The target was a DinB superfamily protein from Flavobacterium.

Target sequence: MTNLNTLLVQLENHIPNIEKTNSKISNSTIGWQIDHCLMVINGVIGQLAKSNPADFKPKWGFYKWLIFTTGSIPRGKVRAPKVVTPVEIASAEDLKSKLEFTKNNLKQFNELQATSFFNHPIFGNLNVKQSEKFLAIHTQHHLKIIEDILK

Starting minibinder sequence: GDEFDFFDEDNEDFLDEFAEEIVKELAAFEDEELIKIAKKFLKKVKKLQNIKSPKKKKKLIKKLFKKMLKKLAKFFNPEGAKKIKKIIKKIDQ

Predicted starting complex, target first:
Amino acid sequence: MTNLNTLLVQLENHIPNIEKTNSKISNSTIGWQIDHCLMVINGVIGQLAKSNPADFKPKWGFYKWLIFTTGSIPRGKVRAPKVVTPVEIASAEDLKSKLEFTKNNLKQFNELQATSFFNHPIFGNLNVKQSEKFLAIHTQHHLKIIEDILK
Amino acid sequence: GDEFDFFDEDNEDFLDEFAEEIVKELAAFEDEELIKIAKKFLKKVKKLQNIKSPKKKKKLIKKLFKKMLKKLAKFFNPEGAKKIKKIIKKIDQ
């Protein structure tokens, strides 16, 4: 599993292409894909930091099992929650600033208790290790979308 | 083992509930193509409700589950699809 720091560098390398689209692959720009990833990463870290570890209550799910076992998200008609859906067109400068913030924000993983959690709308509570793995899977999914847009 | 080992459960009611839960999870994700695949699996599992042999019913449900996984694999990247193929082989063991 590629770590999040490496994935952030890969996202950063696509900033020169933020305006590019390919309707065969996605209705959104590469800039949207980058911004969405950063919103999800920072949102999950925020929830982990605010969670009470004593309240962690994991659950089993078929889709959770499938995603974590395969290490990938299937490409279908799945909508992101509105809080992680970009509504404005981010500039290259904005994305660079968000990337630097996100790189620093990743350091919070070193300070979290093991059962600090993120409450995924489908998977339920994900502890720190599961959340980091989810973020890597999710970010890599969108990086592959970006790469396909550029083909 | 991992979470997939639940097929070693002998509870017949668990397998029906498992199929219904798959549909609920995918419906919550609003993925039309994945939901359609899961609903077909559930429909076929329900047709097995009158089979009295727990061993025969479990074998048939495993076969249906493998078919569902094969259909789902089409929506994964090549690496994910390869892992699904490995899972299907483990179900046969």

All structures and effects described here were predicted by modelling, and none was checked by experiment.

The first step made three binder mutations, D31L, L34Y and K83F. D31, in a loop, had rested against target G76, L34 in helix 2 against target P74, and K83 in helix 4 against target T70. The variant underperformed the starting design in silico by a wide margin and was discarded. It could not be placed reliably on the target, and the loss could not be traced to any one mutation.

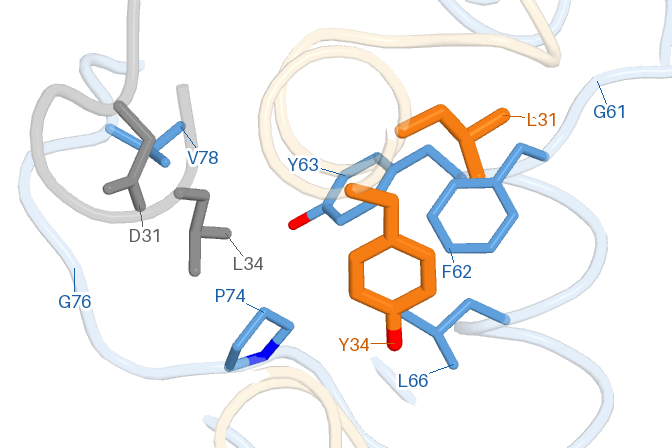
D31L and L34Y near target Y63, P74 and G76, with the variant laid onto the earlier pose, old side chains in gray, new ones in orange and target residues in blue. The close-ups each come from a single predicted structure, whose polar contacts are dashed; the discussion ignores those that don't recur across predictions.

The starting design therefore remained the parent for F18D, L69F and F76Y. F18 in helix 1 had contacted target W60 and F62, L69 in helix 3 had also met F62, and the loop residue F76 had covered target L66, T70, S72 and P74. The predicted effect was strongly negative, with no dependable binding mode. A charge beside aromatic rings or extra bulk at a close-fitting site could each have been responsible.

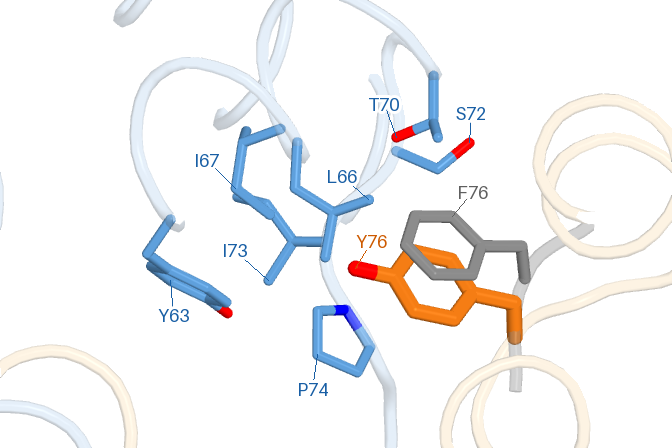
F76Y with target L66, I67, T70 and S72 to P74.

Next, I87T replaced a helix 4 residue that had lain against target W65. This variant underperformed the parent in silico, and its position on the target was uncertain. Threonine is smaller and more polar than isoleucine, and probably made a poorer partner for the indole ring.

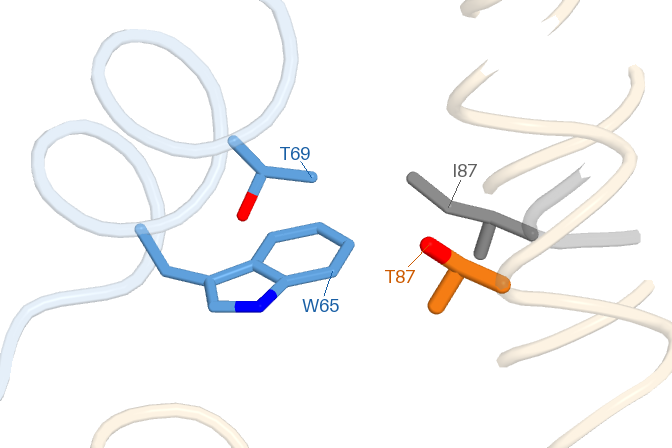
I87T beside target W65 and T69.

The following step combined F4A, L26H and L69Y. F4, in the N-terminal loop, had touched target W65, while L26 in helix 1 had touched target Y63 and L69 target F62. The predicted effect was heavily negative, and no trustworthy complex emerged. Three hydrophobic contacts with aromatic residues had been disturbed at once, so their separate costs remained unknown.

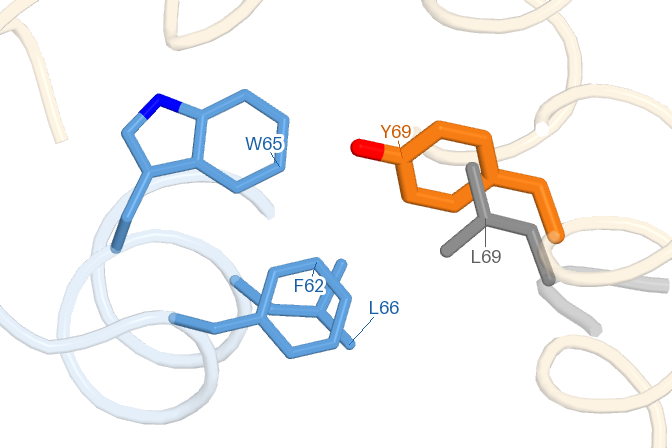
L69Y near target F62, W65 and L66.

E3L changed an N-terminal loop residue that had leaned on target W65. The variant performed about as well as the parent in silico and was not kept. Leucine reached both target W60 and W65, but binder F18 lost contact with target F62, and binder L34 with target P74. These losses may have offset the gain.

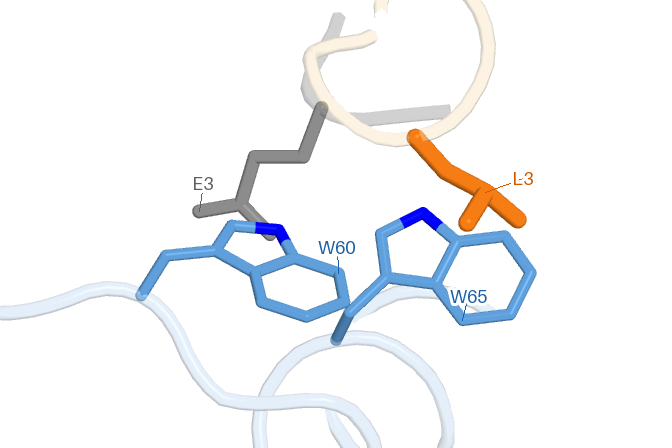
E3L beside target W60 and W65.

The same glutamate, with its contact to target W65, was then exchanged in E3Q. The predicted effect was neutral, and the parent was retained. Glutamine made no lasting contact with the target, suggesting that the original interaction had contributed little.

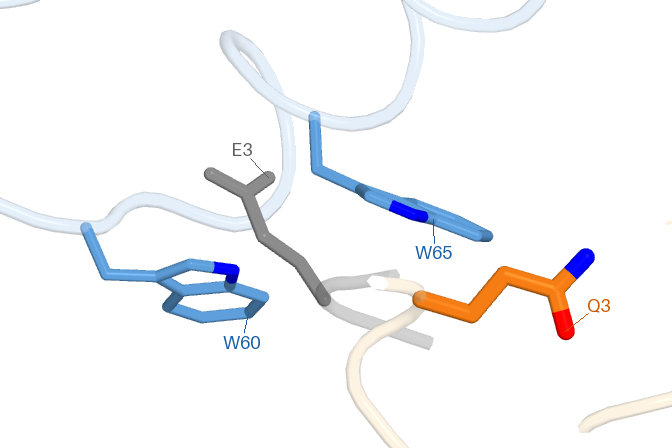
E3Q with target W60 and W65.

M68T altered helix 3, where the methionine had been one of several side chains around target F62. Here the predicted effect was negative, and the modelled placement became unreliable. A short, polar, β-branched residue may have covered the ring poorly, and it is also less favorable in a helix.

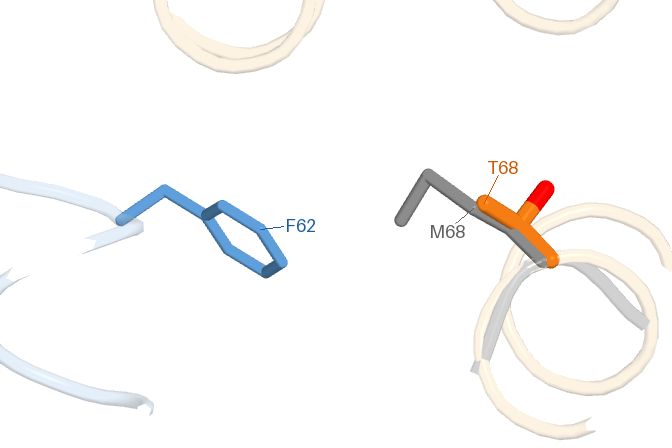
M68T next to target F62.

F18L, D31E and L72I were introduced together. F18 had contacted target W60 and F62, D31 target G76, and L72 in helix 3 target F62. In silico the variant was level with the parent, and it was set aside. L18 kept only W60, I72 still met F62, and E31 hydrogen-bonded to target Y63 and touched target V78. Binder E25 gained a hydrogen bond to the backbone of target K64, and binder F29 reached target H120. The interface appeared to tolerate these conservative exchanges as a group.

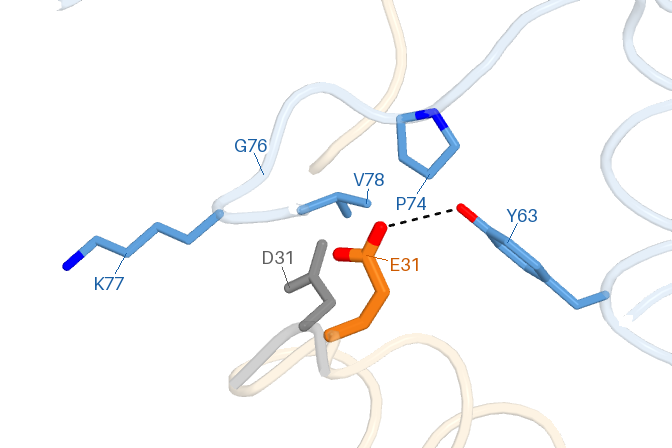
D31E among target Y63, P74, G76, K77 and V78.

The next step comprised F29E, D31N and N77D. F29 in helix 1 had lain against target Y63, I122 and F123, D31 against target G76, and the loop residue N77 had only grazed target S72. The variant outperformed the parent in silico and took its place. E29 retained Y63 and I122, N31 stayed on G76, and binder E25 now reached I122. D77 formed a hydrogen bond with S72 and a salt bridge with target K144. That charge pairing was a plausible source of the gain, although it was never tested alone.

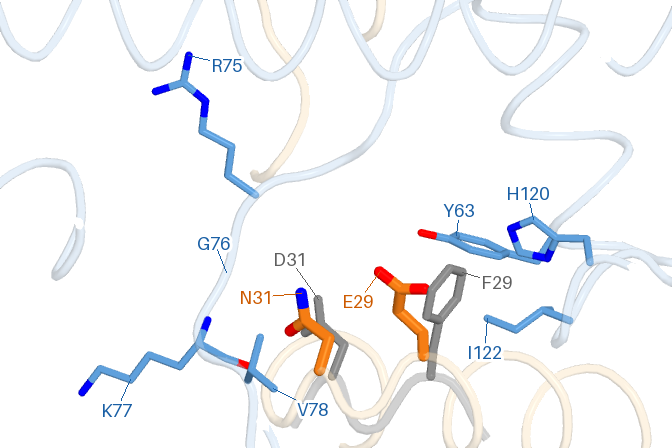
F29E and D31N near target Y63, G76, V78 and I122.

On this new parent came E3N, A28V and L34R. E3 by now had no persistent target contact, A28 in helix 1 touched target I122, and L34 touched target P74. The predicted effect was positive, and all three were carried forward. N3 remained free of stable contacts, whereas the larger V28 covered target P121 as well as I122. R34 kept P74 and added a hydrogen bond to the backbone of target R75.

Nearby, binder L26 gained target F62, E29 gained target V78, and E30 formed a salt bridge with target R79. The contacts of binder E32 with R79 and binder I84 with target T70 were lost, as was the bond from D77 to target S72. Fuller packing at position 28 and the backbone bond at 34 could both have helped.

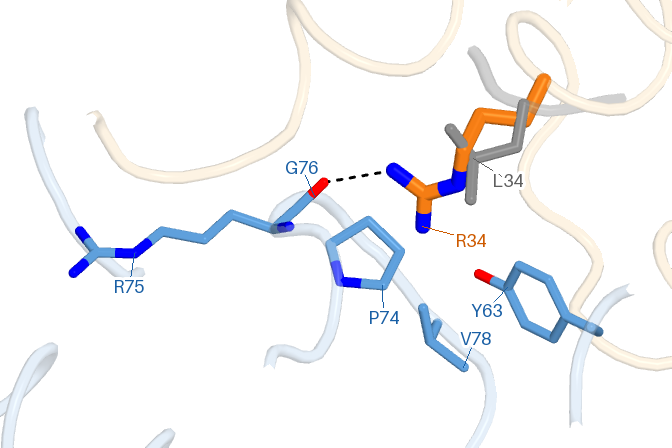
L34R beside target Y63, P74, R75 and G76.

E25R, E29L and F75L followed. E25 in helix 1 had contacted target G61, F62, Y63 and I122, accepting hydrogen bonds from the backbone of F62 and Y63. E29 had hydrogen-bonded to target Y63 and touched V78, and F75 in helix 3 had paired its backbone with that of target R75. The variant fell far below the parent in silico and had no well-defined placement. Arginine cannot stand in for a carboxylate as an acceptor for backbone amides, which made E25R a likely but unproven cause.

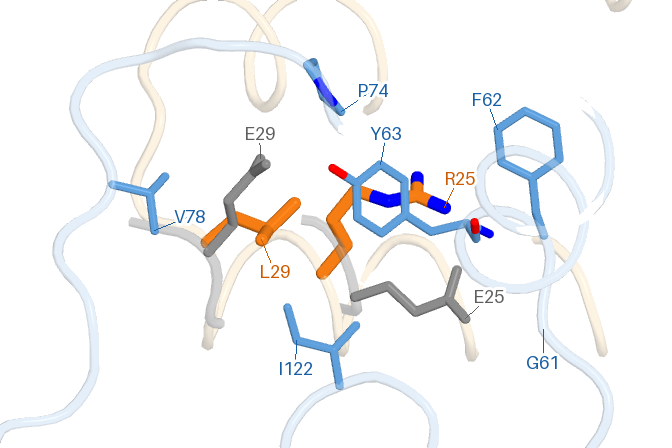
E25R and E29L near target G61, F62, Y63, V78 and I122.

Another step joined E30N, R34G and L69F. The loop residue E30 had formed the salt bridge with target R79, R34 had engaged target P74 and R75, and L69 had adjoined target F62. The predicted effect was sharply negative, again without a credible complex. Glycine removed the arginine's side chain and may have loosened helix 2. Every variant with an aromatic residue at 69 had also fared badly, hinting at limited room there, though each carried other mutations.

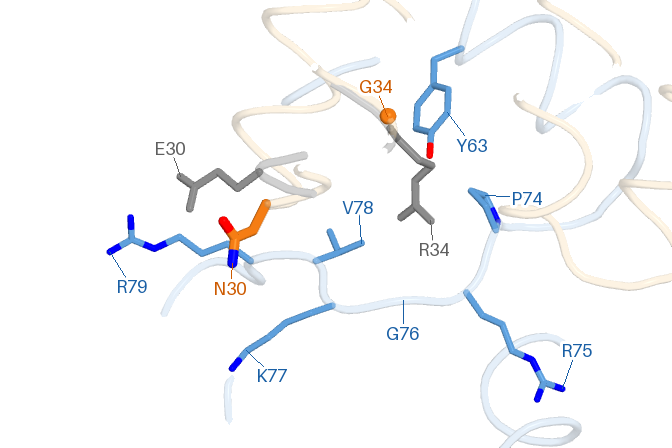
E30N and R34G near target P74, R75 and R79, with the variant laid onto the earlier pose.

M68L returned to the methionine that had contacted target F62. The predicted effect was negligible, so the parent stood. Leucine preserved the contact, while binder R34 gained a hydrogen bond to target Y63 and binder L26 lost F62. Together with M68T, this suggested that the site needed a sizeable hydrophobic residue, but not methionine specifically.

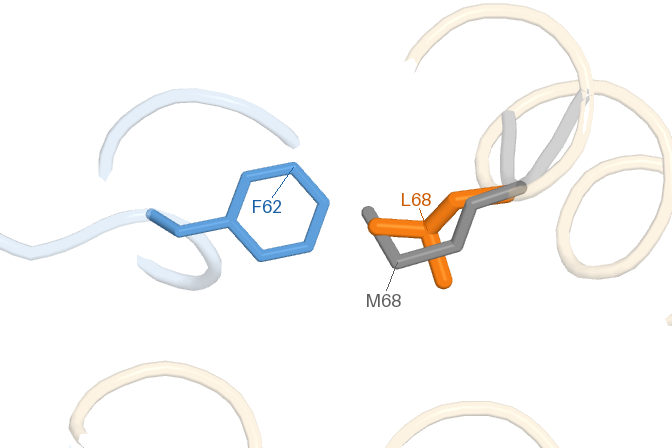
M68L next to target F62.

R34M changed only the arginine that had rested on target P74 and bonded to the backbone of target R75. The variant underperformed in silico and was dropped. Methionine kept P74 but could not make the hydrogen bond, and binder N31 lost its own bond to the backbone of target K77. Binder L26 also left target F62, and binder F76 left target I73. New contacts from E29 to target I122, and from F76 and I84 to target T70, evidently did not compensate. The arginine's polar end thus seemed to help secure this target loop.

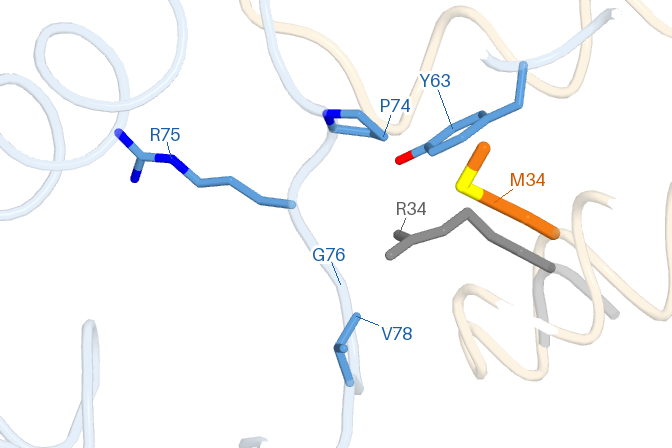
R34M beside target Y63, P74, R75 and G76.

E12L replaced a binder loop residue that had made no stable contact with the target. The predicted effect was positive, and the variant became the parent. Leucine made no such contact either, so the interface did not explain the improvement.

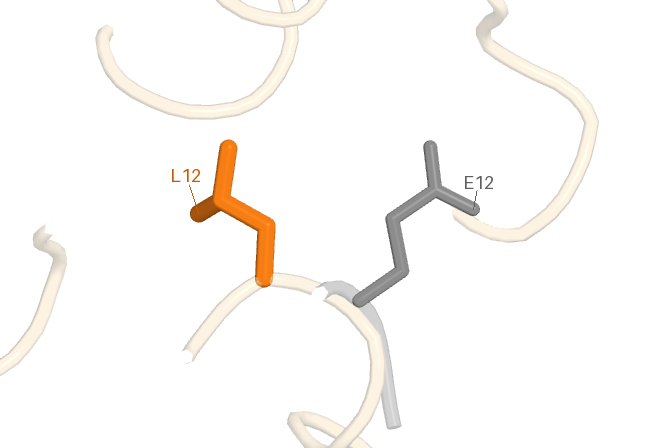
E12L, with the old binder laid onto the new pose and no target residue close enough to be drawn.

E30G followed, at a loop position whose glutamate no longer held a consistent target contact in this parent. The variant outperformed the parent in silico and was adopted. G30 itself merely brushed target K77 and R79, but the backbone of binder A27 now hydrogen-bonded to R79, and E29 formed a backbone-to-backbone bond with it. E29 also regained target I122, while binder L26 lost target F62 and binder F65 lost target W65. Glycine's flexibility may have let the end of helix 1 settle closer to the target loop.

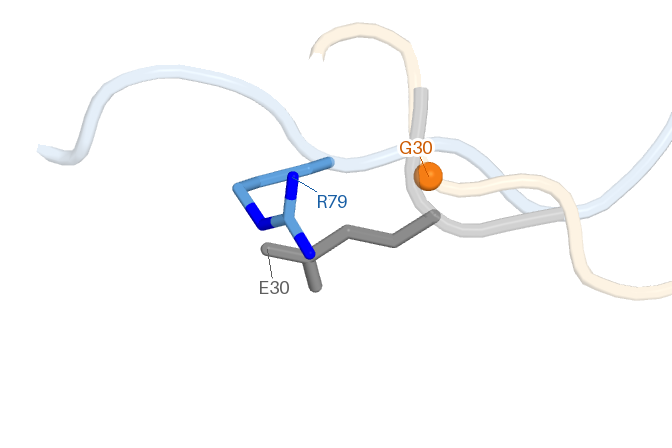
E30G near target R79.

F76Q exchanged the ring that had spread across target L66, I67, S72, I73 and P74. The predicted effect was strongly negative. Glutamine hydrogen-bonded to S72 and kept P74, but gave up L66, I67 and I73, and binder F6 lost target W65. A hydrogen bond was apparently a poor trade for covering this largely hydrophobic patch.

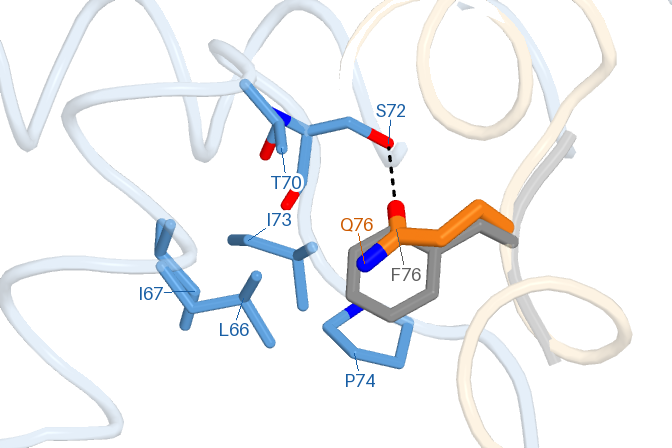
F76Q among target L66, I67, T70 and S72 to P74.

M68L was then tried on the current parent, in which the methionine still contacted target F62. Performance in silico was essentially unchanged, and the mutation was not retained. Leucine again met F62, consistent with the two side chains being interchangeable here.

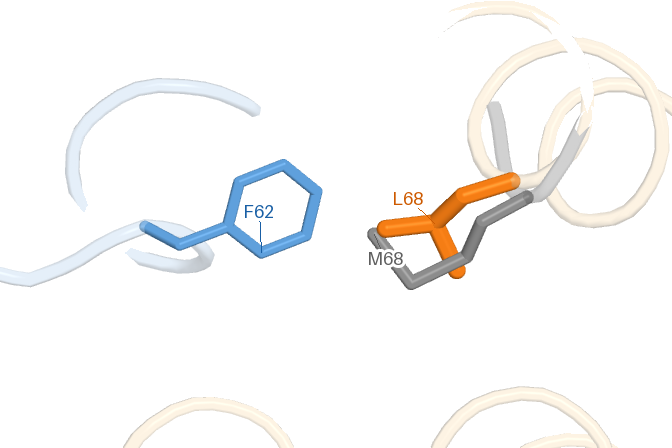
M68L with target F62.

The best design overall carried E3N, E12L, A28V, F29E, E30G, D31N, L34R and N77D. It far outperformed the starting design in silico, and its interface was predicted with confidence.

Final minibinder sequence: GDNFDFFDEDNLDFLDEFAEEIVKELAVEGNEERIKIAKKFLKKVKKLQNIKSPKKKKKLIKKLFKKMLKKLAKFFDPEGAKKIKKIIKKIDQ

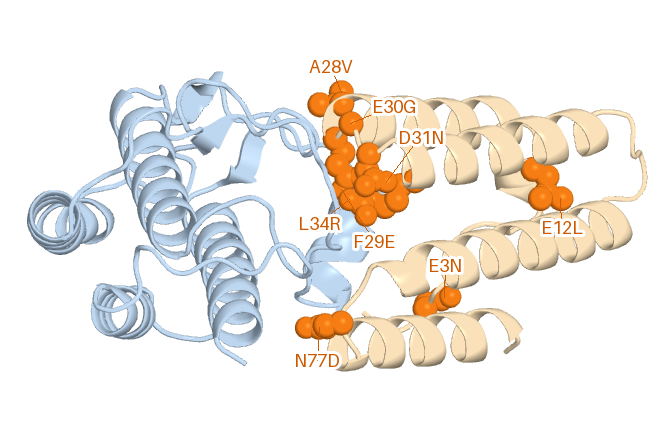
The final complex, with the target in pale blue, the binder in pale orange and side chains that differ from the start as orange spheres.

Taken together, the predictions favored a hydrophobic center over the target's aromatic residues. Target F62 was enclosed by binder I22, F65, M68, L69 and L72, with leucine serving equally well at 68. Target W60 and W65 were covered by binder F4, F6, F18 and I87, and target Y63 by binder L26. Phenylalanine at binder position 76 suited the patch running from target L66 to P74.

Around this center, the predictions favored polar groups that met the target's exposed backbone: binder E25 at target F62 and Y63, R34 at target R75, and N31 at target K77. Glycine at 30 accompanied main-chain bonds to target R79. Glutamate at 29 beside target Y63, valine at 28 on target P121 and I122, and aspartate at 77 opposite target K144 belonged to improved designs, although none was introduced alone. Position 3 was tolerant, and leucine at 12 helped for no evident reason.

The clearest changes to avoid, according to the predictions, were threonine at 68 or 87, glutamine at 76, and loss of the hydrogen-bonding group at 34. Aromatic residues at 69 and charge reversal at 25 were also disfavored, but only on the evidence of combined mutations.